Biochemist: The target is a DUF386 domain-containing protein from Paenibacillus hemerocallicola: MKHIQGREPALITDSLRHIGQYASVHSRLKLAAQFLATRDCEMLEPGKYEIDGDHVYALVQHYETKPKEKGLWEAHRQYLDVQYMAEGSETLGYVPIDRTEVTRPYDKDGDYALFAASGDFFTLHEGHFALFAPHDVHMPGIRLETALPVKKIVIKVMI

The starting design is a 93-residue minibinder: SLKGQFRALKAQSKAIHNDPSLTPEEKVVLFKGKVAQLKVLEDAQKAAYAQAIANGDSPATVKDAKALVGLIEFQIRYVEALIRLNKERIARQ

Folding the sequences together gives this model.
Amino acid sequence: MKHIQGREPALITDSLRHIGQYASVHSRLKLAAQFLATRDCEMLEPGKYEIDGDHVYALVQHYETKPKEKGLWEAHRQYLDVQYMAEGSETLGYVPIDRTEVTRPYDKDGDYALFAASGDFFTLHEGHFALFAPHDVHMPGIRLETALPVKKIVIKVMI
Amino acid sequence: SLKGQFRALKAQSKAIHNDPSLTPEEKVVLFKGKVAQLKVLEDAQKAAYAQAIANGDSPATVKDAKALVGLIEFQIRYVEALIRLNKERIARQ
């Protein structure tokens, strides 16, 4: 069951084919959906891809997943994250910001802060995305059974 | 084309990984075959990249040729990681 509308933060994760159902979250999410639907995502080389100047851009990332002990709880303020798994799978942590403690204050140049938290973990499956708003503290890049290479596309949508 | 051959090998590797009828032992054997095929393809693409430079092909063509080398190298590492995963599963039986 995907997250159902509620009064407080809910994790949004779904198959890419359903991303259009989330268009009300931000008007520019259509650009993210269009990029992911029209590109051969498994064949993109790592790097930054401008979609709409600095308002919407994609970061194509190739990396190996890491142990949970090396994970960092993070959140952003200037952009929503659409995190799409083009190849492979990873474990992601999620916790609402109200249940965290800041451990590194917000860095506006990098658009991040770090937190201490106890959160829930889920699998971001190949072909699925997760949507993170500023109140969604998340721990990305965690291995499942063992460290495996993944191809992840993070689309930043300016708030 | 070399890119077409790469896509085929990548799809075959994914099919092996996701096939519930294969044992970990069978997957290791099949993945070793895919690594060998990918290494042959990598060598061929490296030669194509070198030829693009020697021919004075456009910067875009040269960049695309180099990018495919990188994609093949990533796929080799990925399939090698799947071999390790299945060997770990065998050891736990």
């Amino acid at each position: 069951m995907k997250h159902i509308q509620g009064r407080e933060p809910a994790l949004i994760t779904d198959s890419l084919r359903h991303i259009g159902q989330y268009a009300s979250v931000h008007s520019r999410l259509k650009l993210a959906a269009q990029f992911l639907a029209t590109r051969d995502c498994e064949m993109l080389e790592p790097g930054k891809y401008e979609i709409d100047g600095d308002h919407v851009y994609a970061l194509v990332q190739h990396y190996e997943t890491k142990p949970k002990e090396k994970g960092l709880w993070e959140a952003h303020r200037q952009y929503l994250d659409v995190q799409y798994m083009a190849e492979g799978s990873e474990t992601l942590g999620y916790v609402p910001i109200d249940r965290t403690e800041v451990t590194r204050p917000y860095d506006k140049d990098g658009d991040y802060a770090l937190f201490a938290a106890s959160g829930d973990f889920f699998t971001l499956h190949e072909g699925h995305f997760a949507l993170f708003a500023p109140h969604d503290v998340h721990m990305p890049g965690i291995r499942l059974e063992t460290a495996l290479p993944v191809k992840k596309i993070v689309i930043k949508v300016m708030i | 084309s070399l890119k077409g051959q790469f896509r085929a090998l990548k799809a075959q590797s994914k099919a092996i990984h996701n096939d519930p009828s294969l044992t970990p032992e069978e997957k290791v054997v099949l993945f070793k075959g895919k690594v060998a095929q990918l290494k042959v393809l990598e060598d061929a693409q490296k030669a194509a990249y070198a030829q693009a430079i020697a021919n004075g092909d456009s910067p875009a063509t040269v960049k695309d040729a180099k990018a495919l080398v990188g994609l093949i190298e990533f796929q080799i590492r990925y399939v090698e990681a799947l071999i390790r995963l299945n060997k770990e599963r065998i050891a736990r039986q």

Where do they meet?

Structural biologist: Binder helix 1 faces the target's M43 and its acidic D40, E42, E87 and E126. Helix 3 runs from target M43 and E45, across a strand patch of H62, P149, V150 and K151, to the loop around E145. All structures and outcomes here are computed predictions, assessed at the interface, rather than measurements.

Biochemist: Binder L85 rests on target E145 and T146, and R89 forms a salt bridge with E145. Do L85H and R89K weaken the interaction?

Structural biologist: Yes, the predicted interaction weakens, so the starting design remains our template. H85 keeps leucine's contacts, but K89 only grazes E145. Lysine's shorter reach may cost the bridge, though histidine could contribute to the loss.

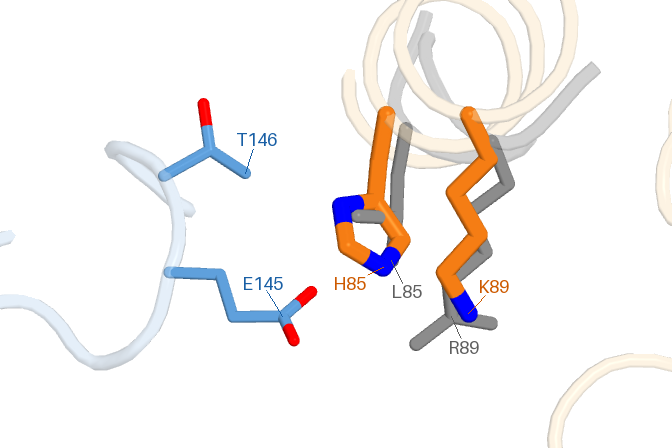
L85H and R89K near target E145 and T146, with old side chains gray, new ones orange and target residues blue. The close-ups each come from a single predicted structure, whose polar contacts are dashed; the text follows the consensus of the predictions, so the two can differ.

Biochemist: Binder F74 covers the strand patch, and Y78 lies against target P149. Is binding worse or better with F74D and Y78W?

Structural biologist: Neither; predicted binding is about the same, and the template stays. D74 merely brushes target H62 and K151, while W78 keeps P149. Binder R7 and A81 also lose packing. The contacts don't explain why these losses cost so little.

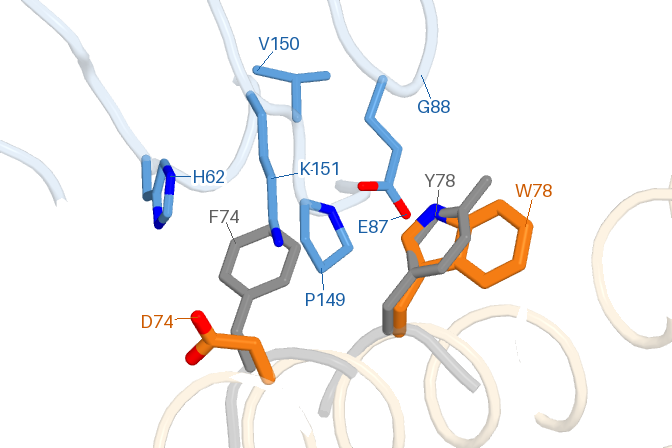
F74D and Y78W beside target H62, P149 and K151.

Biochemist: Would you expect F74L, L85R and R89Y to destabilise the complex? They alter the binder's contacts with the strand patch and the E145 loop.

Structural biologist: Yes, severe destabilisation is predicted. No reliable binding arrangement emerges, so I can't assign the damage to any one substitution.

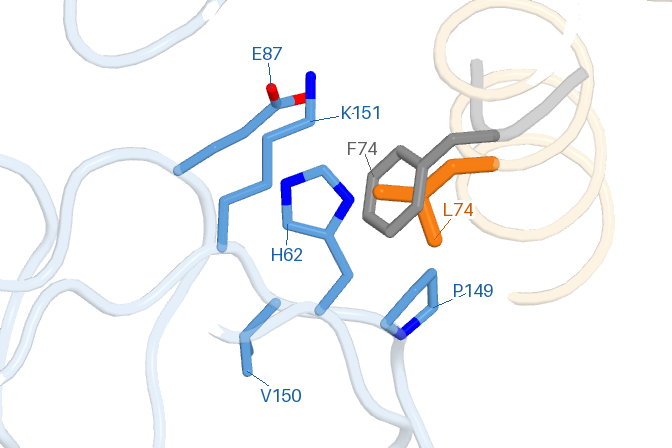
F74L beside target H62, P149 and K151.

Biochemist: Binder A67 touches target E45, L71 sits against M43, and E88 skims T146. Is the A67K, L71E, E88L variant an improvement?

Structural biologist: No, it's a predicted step backward. K67 hydrogen-bonds to the target's M43 backbone and E71 pairs with K151, while L88 finds no lasting partner. Binder K3, F6 and R7 all leave M43, so the new polar contacts may come at the expense of packing around that methionine.

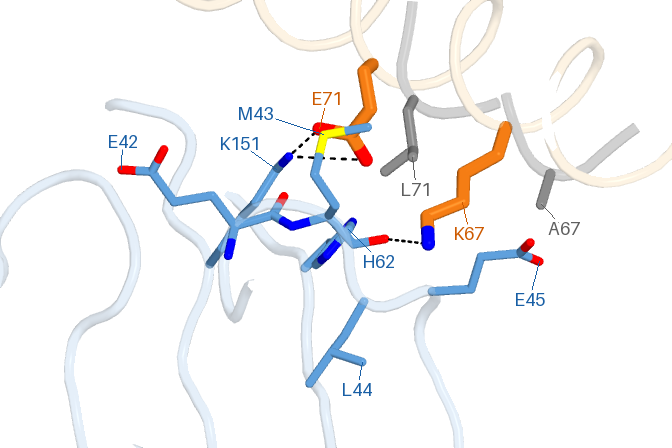
L71E and A67K near target M43, E45 and K151.

Biochemist: Binder R7 pairs with target D40 and leans on M43, while F74 covers the strand patch. Would one anticipate poorer predicted binding with R7E and F74M?

Structural biologist: Yes, much weaker binding is predicted, with no dependable pose. A glutamate facing target D40 could turn attraction into repulsion, but this variant doesn't separate that from the methionine's effect.

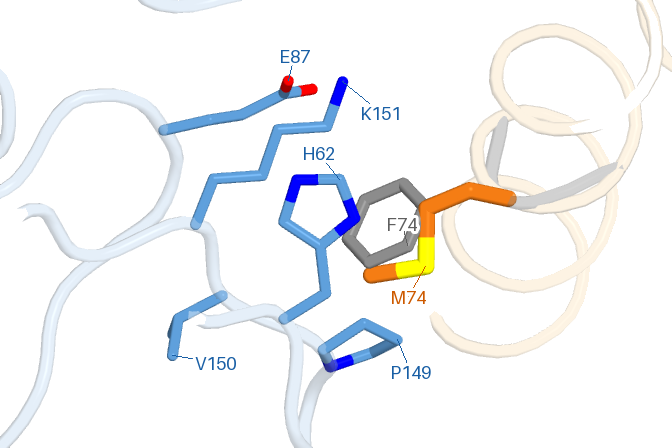
F74M near target H62 and P149, with the variant laid onto the earlier design's pose.

Biochemist: Do F74L and L85R, at the strand patch and the E145 loop, weaken the interaction when binder R89 stays?

Structural biologist: Yes, drastically in the prediction, and again the binder finds no convincing placement. R89Y therefore isn't needed for the collapse, although either remaining substitution could be responsible.

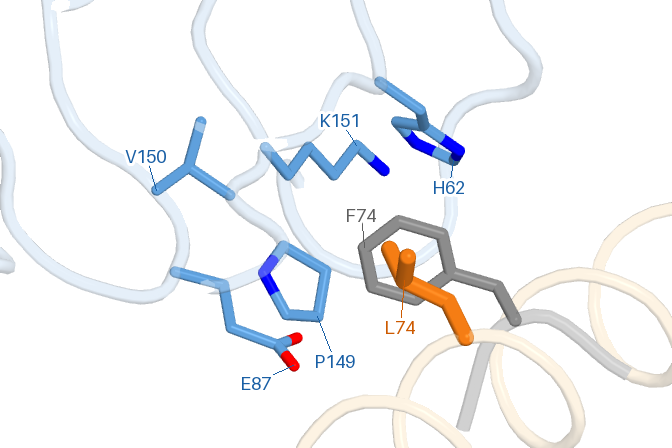
F74L against target H62, P149, V150 and K151.

Biochemist: Binder K10 bridges target E42 and E87, close to K151. A67 touches target E45, and R84 grazes E64. Is binding worse or better with K10R, A67I and R84S?

Structural biologist: Predicted binding is far worse, and the pose is uncertain. Arginine preserves the charge at position 10, but its bulkier tip might fit poorly there. The other substitutions could also be responsible.

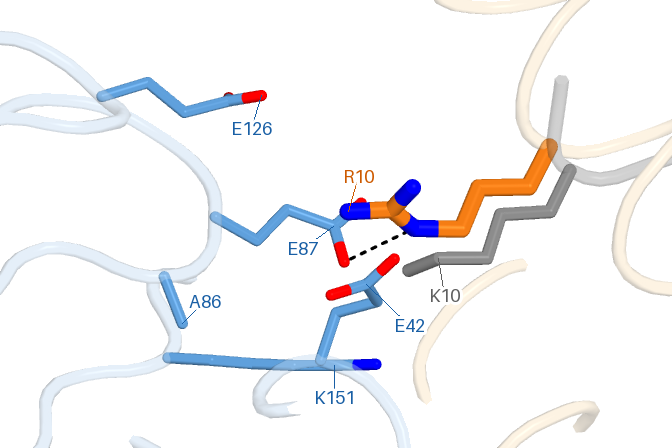
K10R among target E42, E87, E126 and K151.

Biochemist: Would you expect F74R, Y78F and R89K to destabilise the complex? The old residues contact the target's strand patch, P149 and E145, respectively.

Structural biologist: No, predicted stability is about the same, and we keep the template. The binder shifts: R74 hydrogen-bonds to target H62 and pairs with E87, though near the positive K151. F78 touches L148 and P149. K89 bridges E145, so lysine can reach it in this pose. New salt bridges from helix 1 may offset lost packing on target E42 and M43.

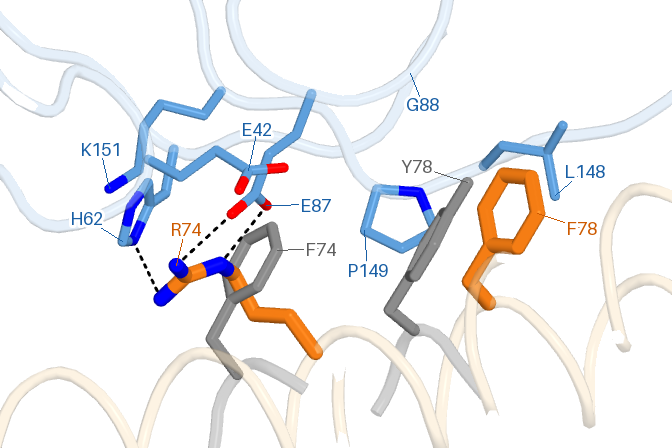
F74R and Y78F near target H62, E87, L148 and P149.

Biochemist: Binder R7 pairs with target D40, K10 with E42 and E87, and K14 with E42 and E126. Is R7H, K10R, K14H an improvement?

Structural biologist: No, the prediction is a large step backward, without a trustworthy pose. Histidine is shorter and mostly uncharged at neutral pH, so it probably serves this acidic surface poorly. K10R may contribute too.

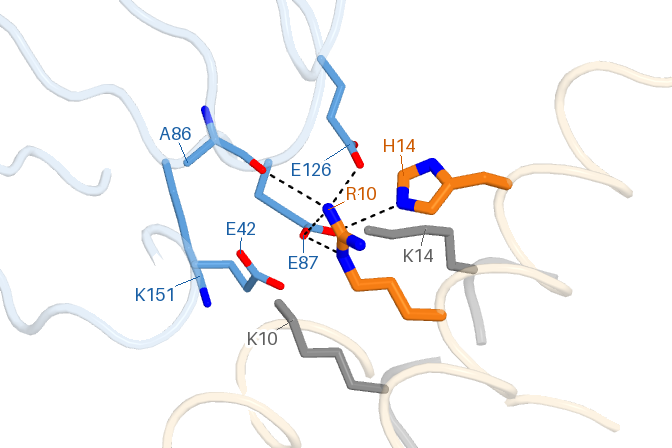
K10R and K14H near target E42, E87 and E126.

Biochemist: Binder A67 meets target E45, and L85 meets E145 and T146. Would one anticipate poorer predicted binding with A67I and L85H?

Structural biologist: Yes, weaker binding is predicted. Both new residues keep those contacts, but binder R89 loses its bridge to E145. The earlier L85H variant also lost that bridge, suggesting that histidine disturbs it, though neither variant tests histidine alone.

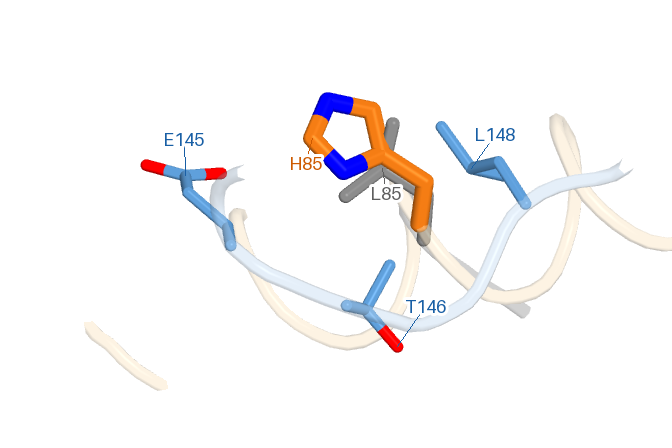
L85H beside target E145, T146 and L148.

Biochemist: Binder F74 covers the strand patch, while L82 hardly reaches target L148. Do F74M and L82Y weaken the interaction?

Structural biologist: No, the predicted interaction tightens, and this variant becomes the template. M74 keeps only target H62, but Y82 settles against L148, as does L85. Binder Y78 gains contact with target E87 and a hydrogen bond to the K151 backbone, while K10 loses its E42 salt bridge. Better coverage of the nonpolar L148 plausibly helps, though the substitutions aren't tested separately.

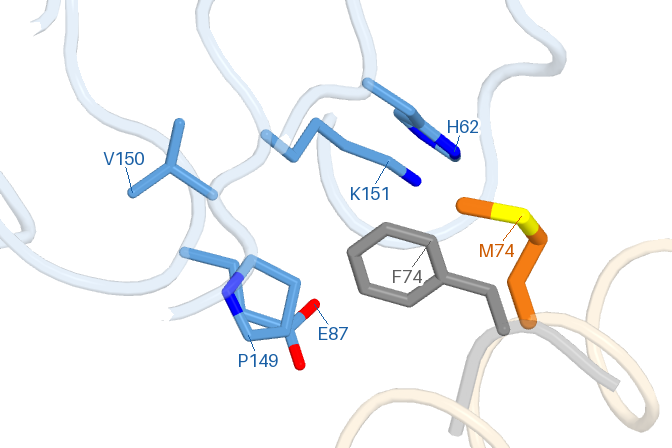
F74M beside target H62, P149 and K151.

Biochemist: In this template, binder F6 touches target M43 and R7 pairs with D40. Y78 contacts target E87 and P149 and hydrogen-bonds to the backbone of V150 and K151. Is binding worse or better with F6L, R7S and Y78Q?

Structural biologist: Much worse, by prediction. L6 and S7 have no persistent partners, and Q78 retains only P149. The binder shifts, gaining polar contacts elsewhere but losing the bonds from K10 and K14 to target E42. The smaller side chains probably leave too little to hold the original pose.

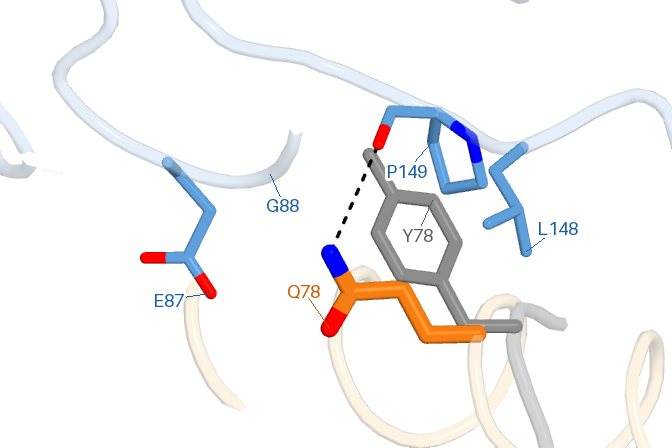
Y78Q near target E87 and P149, with the old binder laid onto the new pose.

Biochemist: Binder R7 pairs with target D40, A81 sits against P149, and E88 hydrogen-bonds to T146. Would you expect R7K, A81F and E88R to destabilise the complex?

Structural biologist: Yes, the complex is predicted to be substantially destabilised. K7 just brushes target E42, F81 lies on E145, T146 and L148, and R88 bridges E145. In the shifted pose, binder Y78 loses target E87 and the K151 backbone. The bulky ring may displace the helix, and losing the D40 bridge could add to that.

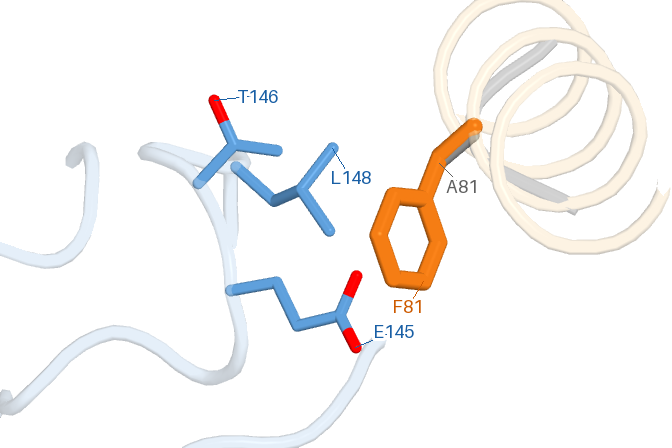
A81F near target E145, T146 and L148, with the old binder laid onto the new pose.

Biochemist: Binder M74 touches target H62, Y78 contacts E87, P149 and nearby backbone, and E88 hydrogen-bonds to T146. Is M74F, Y78R, E88D an improvement?

Structural biologist: Yes, a large predicted improvement, and it becomes the template, with Y82 retained. F74 covers the whole strand patch again. R78 lies along target E87 and P149, forming a salt bridge with E87 and a hydrogen bond to the P149 backbone. Binder K10 regains its E42 bridge, though D88 scarcely reaches T146 and L85 leaves L148. Aromatic packing beside a well-placed positive charge probably explains the gain.

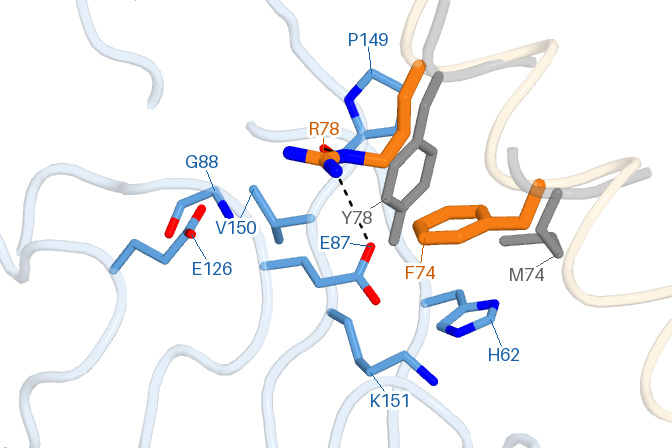
Y78R and M74F near target H62, E87, P149 and K151.

Biochemist: With F74 and R78 making those contacts, and binder A81 against target P149, would one anticipate poorer predicted binding from F74H, R78K and A81E?

Structural biologist: Yes, far weaker binding is predicted, and no credible pose appears. Lysine may not reproduce arginine's bonding, and glutamate puts bulk and charge against a proline. I can't disentangle those effects from the histidine's.

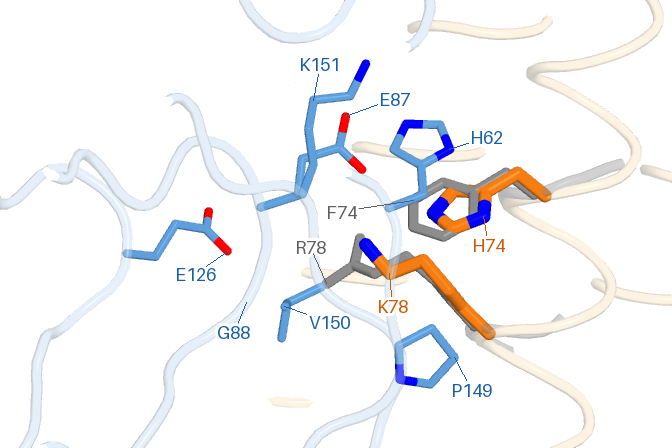
F74H and R78K near target H62, E87 and P149, with the variant laid onto the earlier design's pose.

Biochemist: Binder L71 rests on target M43, and R92 pairs with E145. Do L71Q and R92E weaken the interaction?

Structural biologist: Yes, it weakens in the prediction. Q71 touches target E42 and M43 and hydrogen-bonds to K151, but E92 has no stable partner. Helix 1 trades contacts, with R7 leaving target M43 and K14 losing E42. Charge reversal beside E145 and a polar residue beside M43 are both plausible costs.

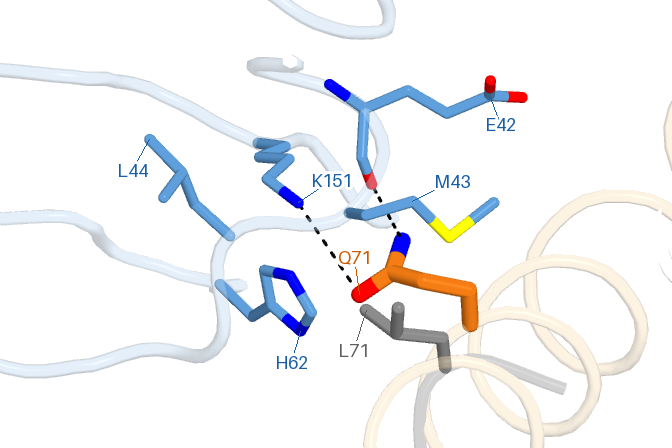
L71Q near target E42, M43 and K151.

Biochemist: Binder R7 contacts target D40 and M43, and K14 bridges E42 and E126. Is binding worse or better with R7N and K14M?

Structural biologist: Far worse is the prediction, with no well-defined pose. Both substitutions remove positive charge facing acidic residues, which likely loosens helix 1.

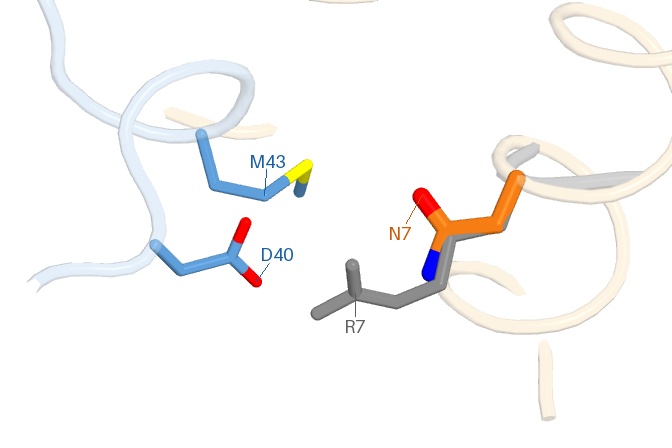
R7N near target D40 and M43, with the variant laid onto the earlier design's pose.

Biochemist: Which design comes out best overall?

Structural biologist: The template carrying Y78R, L82Y and E88D, with F74 restored. Its interface is confidently modelled, and its predicted binding is far better than the starting design's: SLKGQFRALKAQSKAIHNDPSLTPEEKVVLFKGKVAQLKVLEDAQKAAYAQAIANGDSPATVKDAKALVGLIEFQIRRVEAYIRLNKDRIARQ

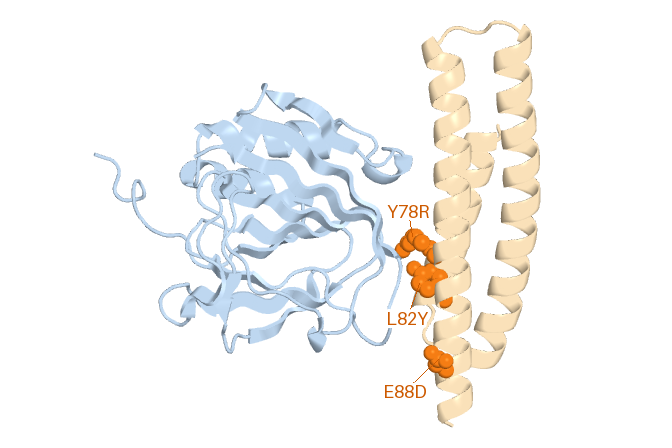
The final complex, with the target pale blue, the binder pale orange and side chains that differ from the start as orange spheres.

Biochemist: What does this target want from a binder?

Structural biologist: The predictions favor long, positive side chains facing its acids: binder R7 at target D40, K10 and K14 around E42, E87 and E126, R78 at E87, and R89 and R92 at E145. They also favor nonpolar packing: binder F6 and L71 on target M43, F74 on the strand patch, a small A81 against P149, Y82 on L148 and L85 on the E145 loop. Position 74 tolerates other chemistry in some combinations.

Since substitutions always come in groups, individual blame is tentative. The predictions argue against replacing binder R7, K10 or K14, enlarging A81, or putting polar residues at 71 and 85. Even swaps that preserve charge need caution, and a new salt bridge may not repay the packing it disturbs.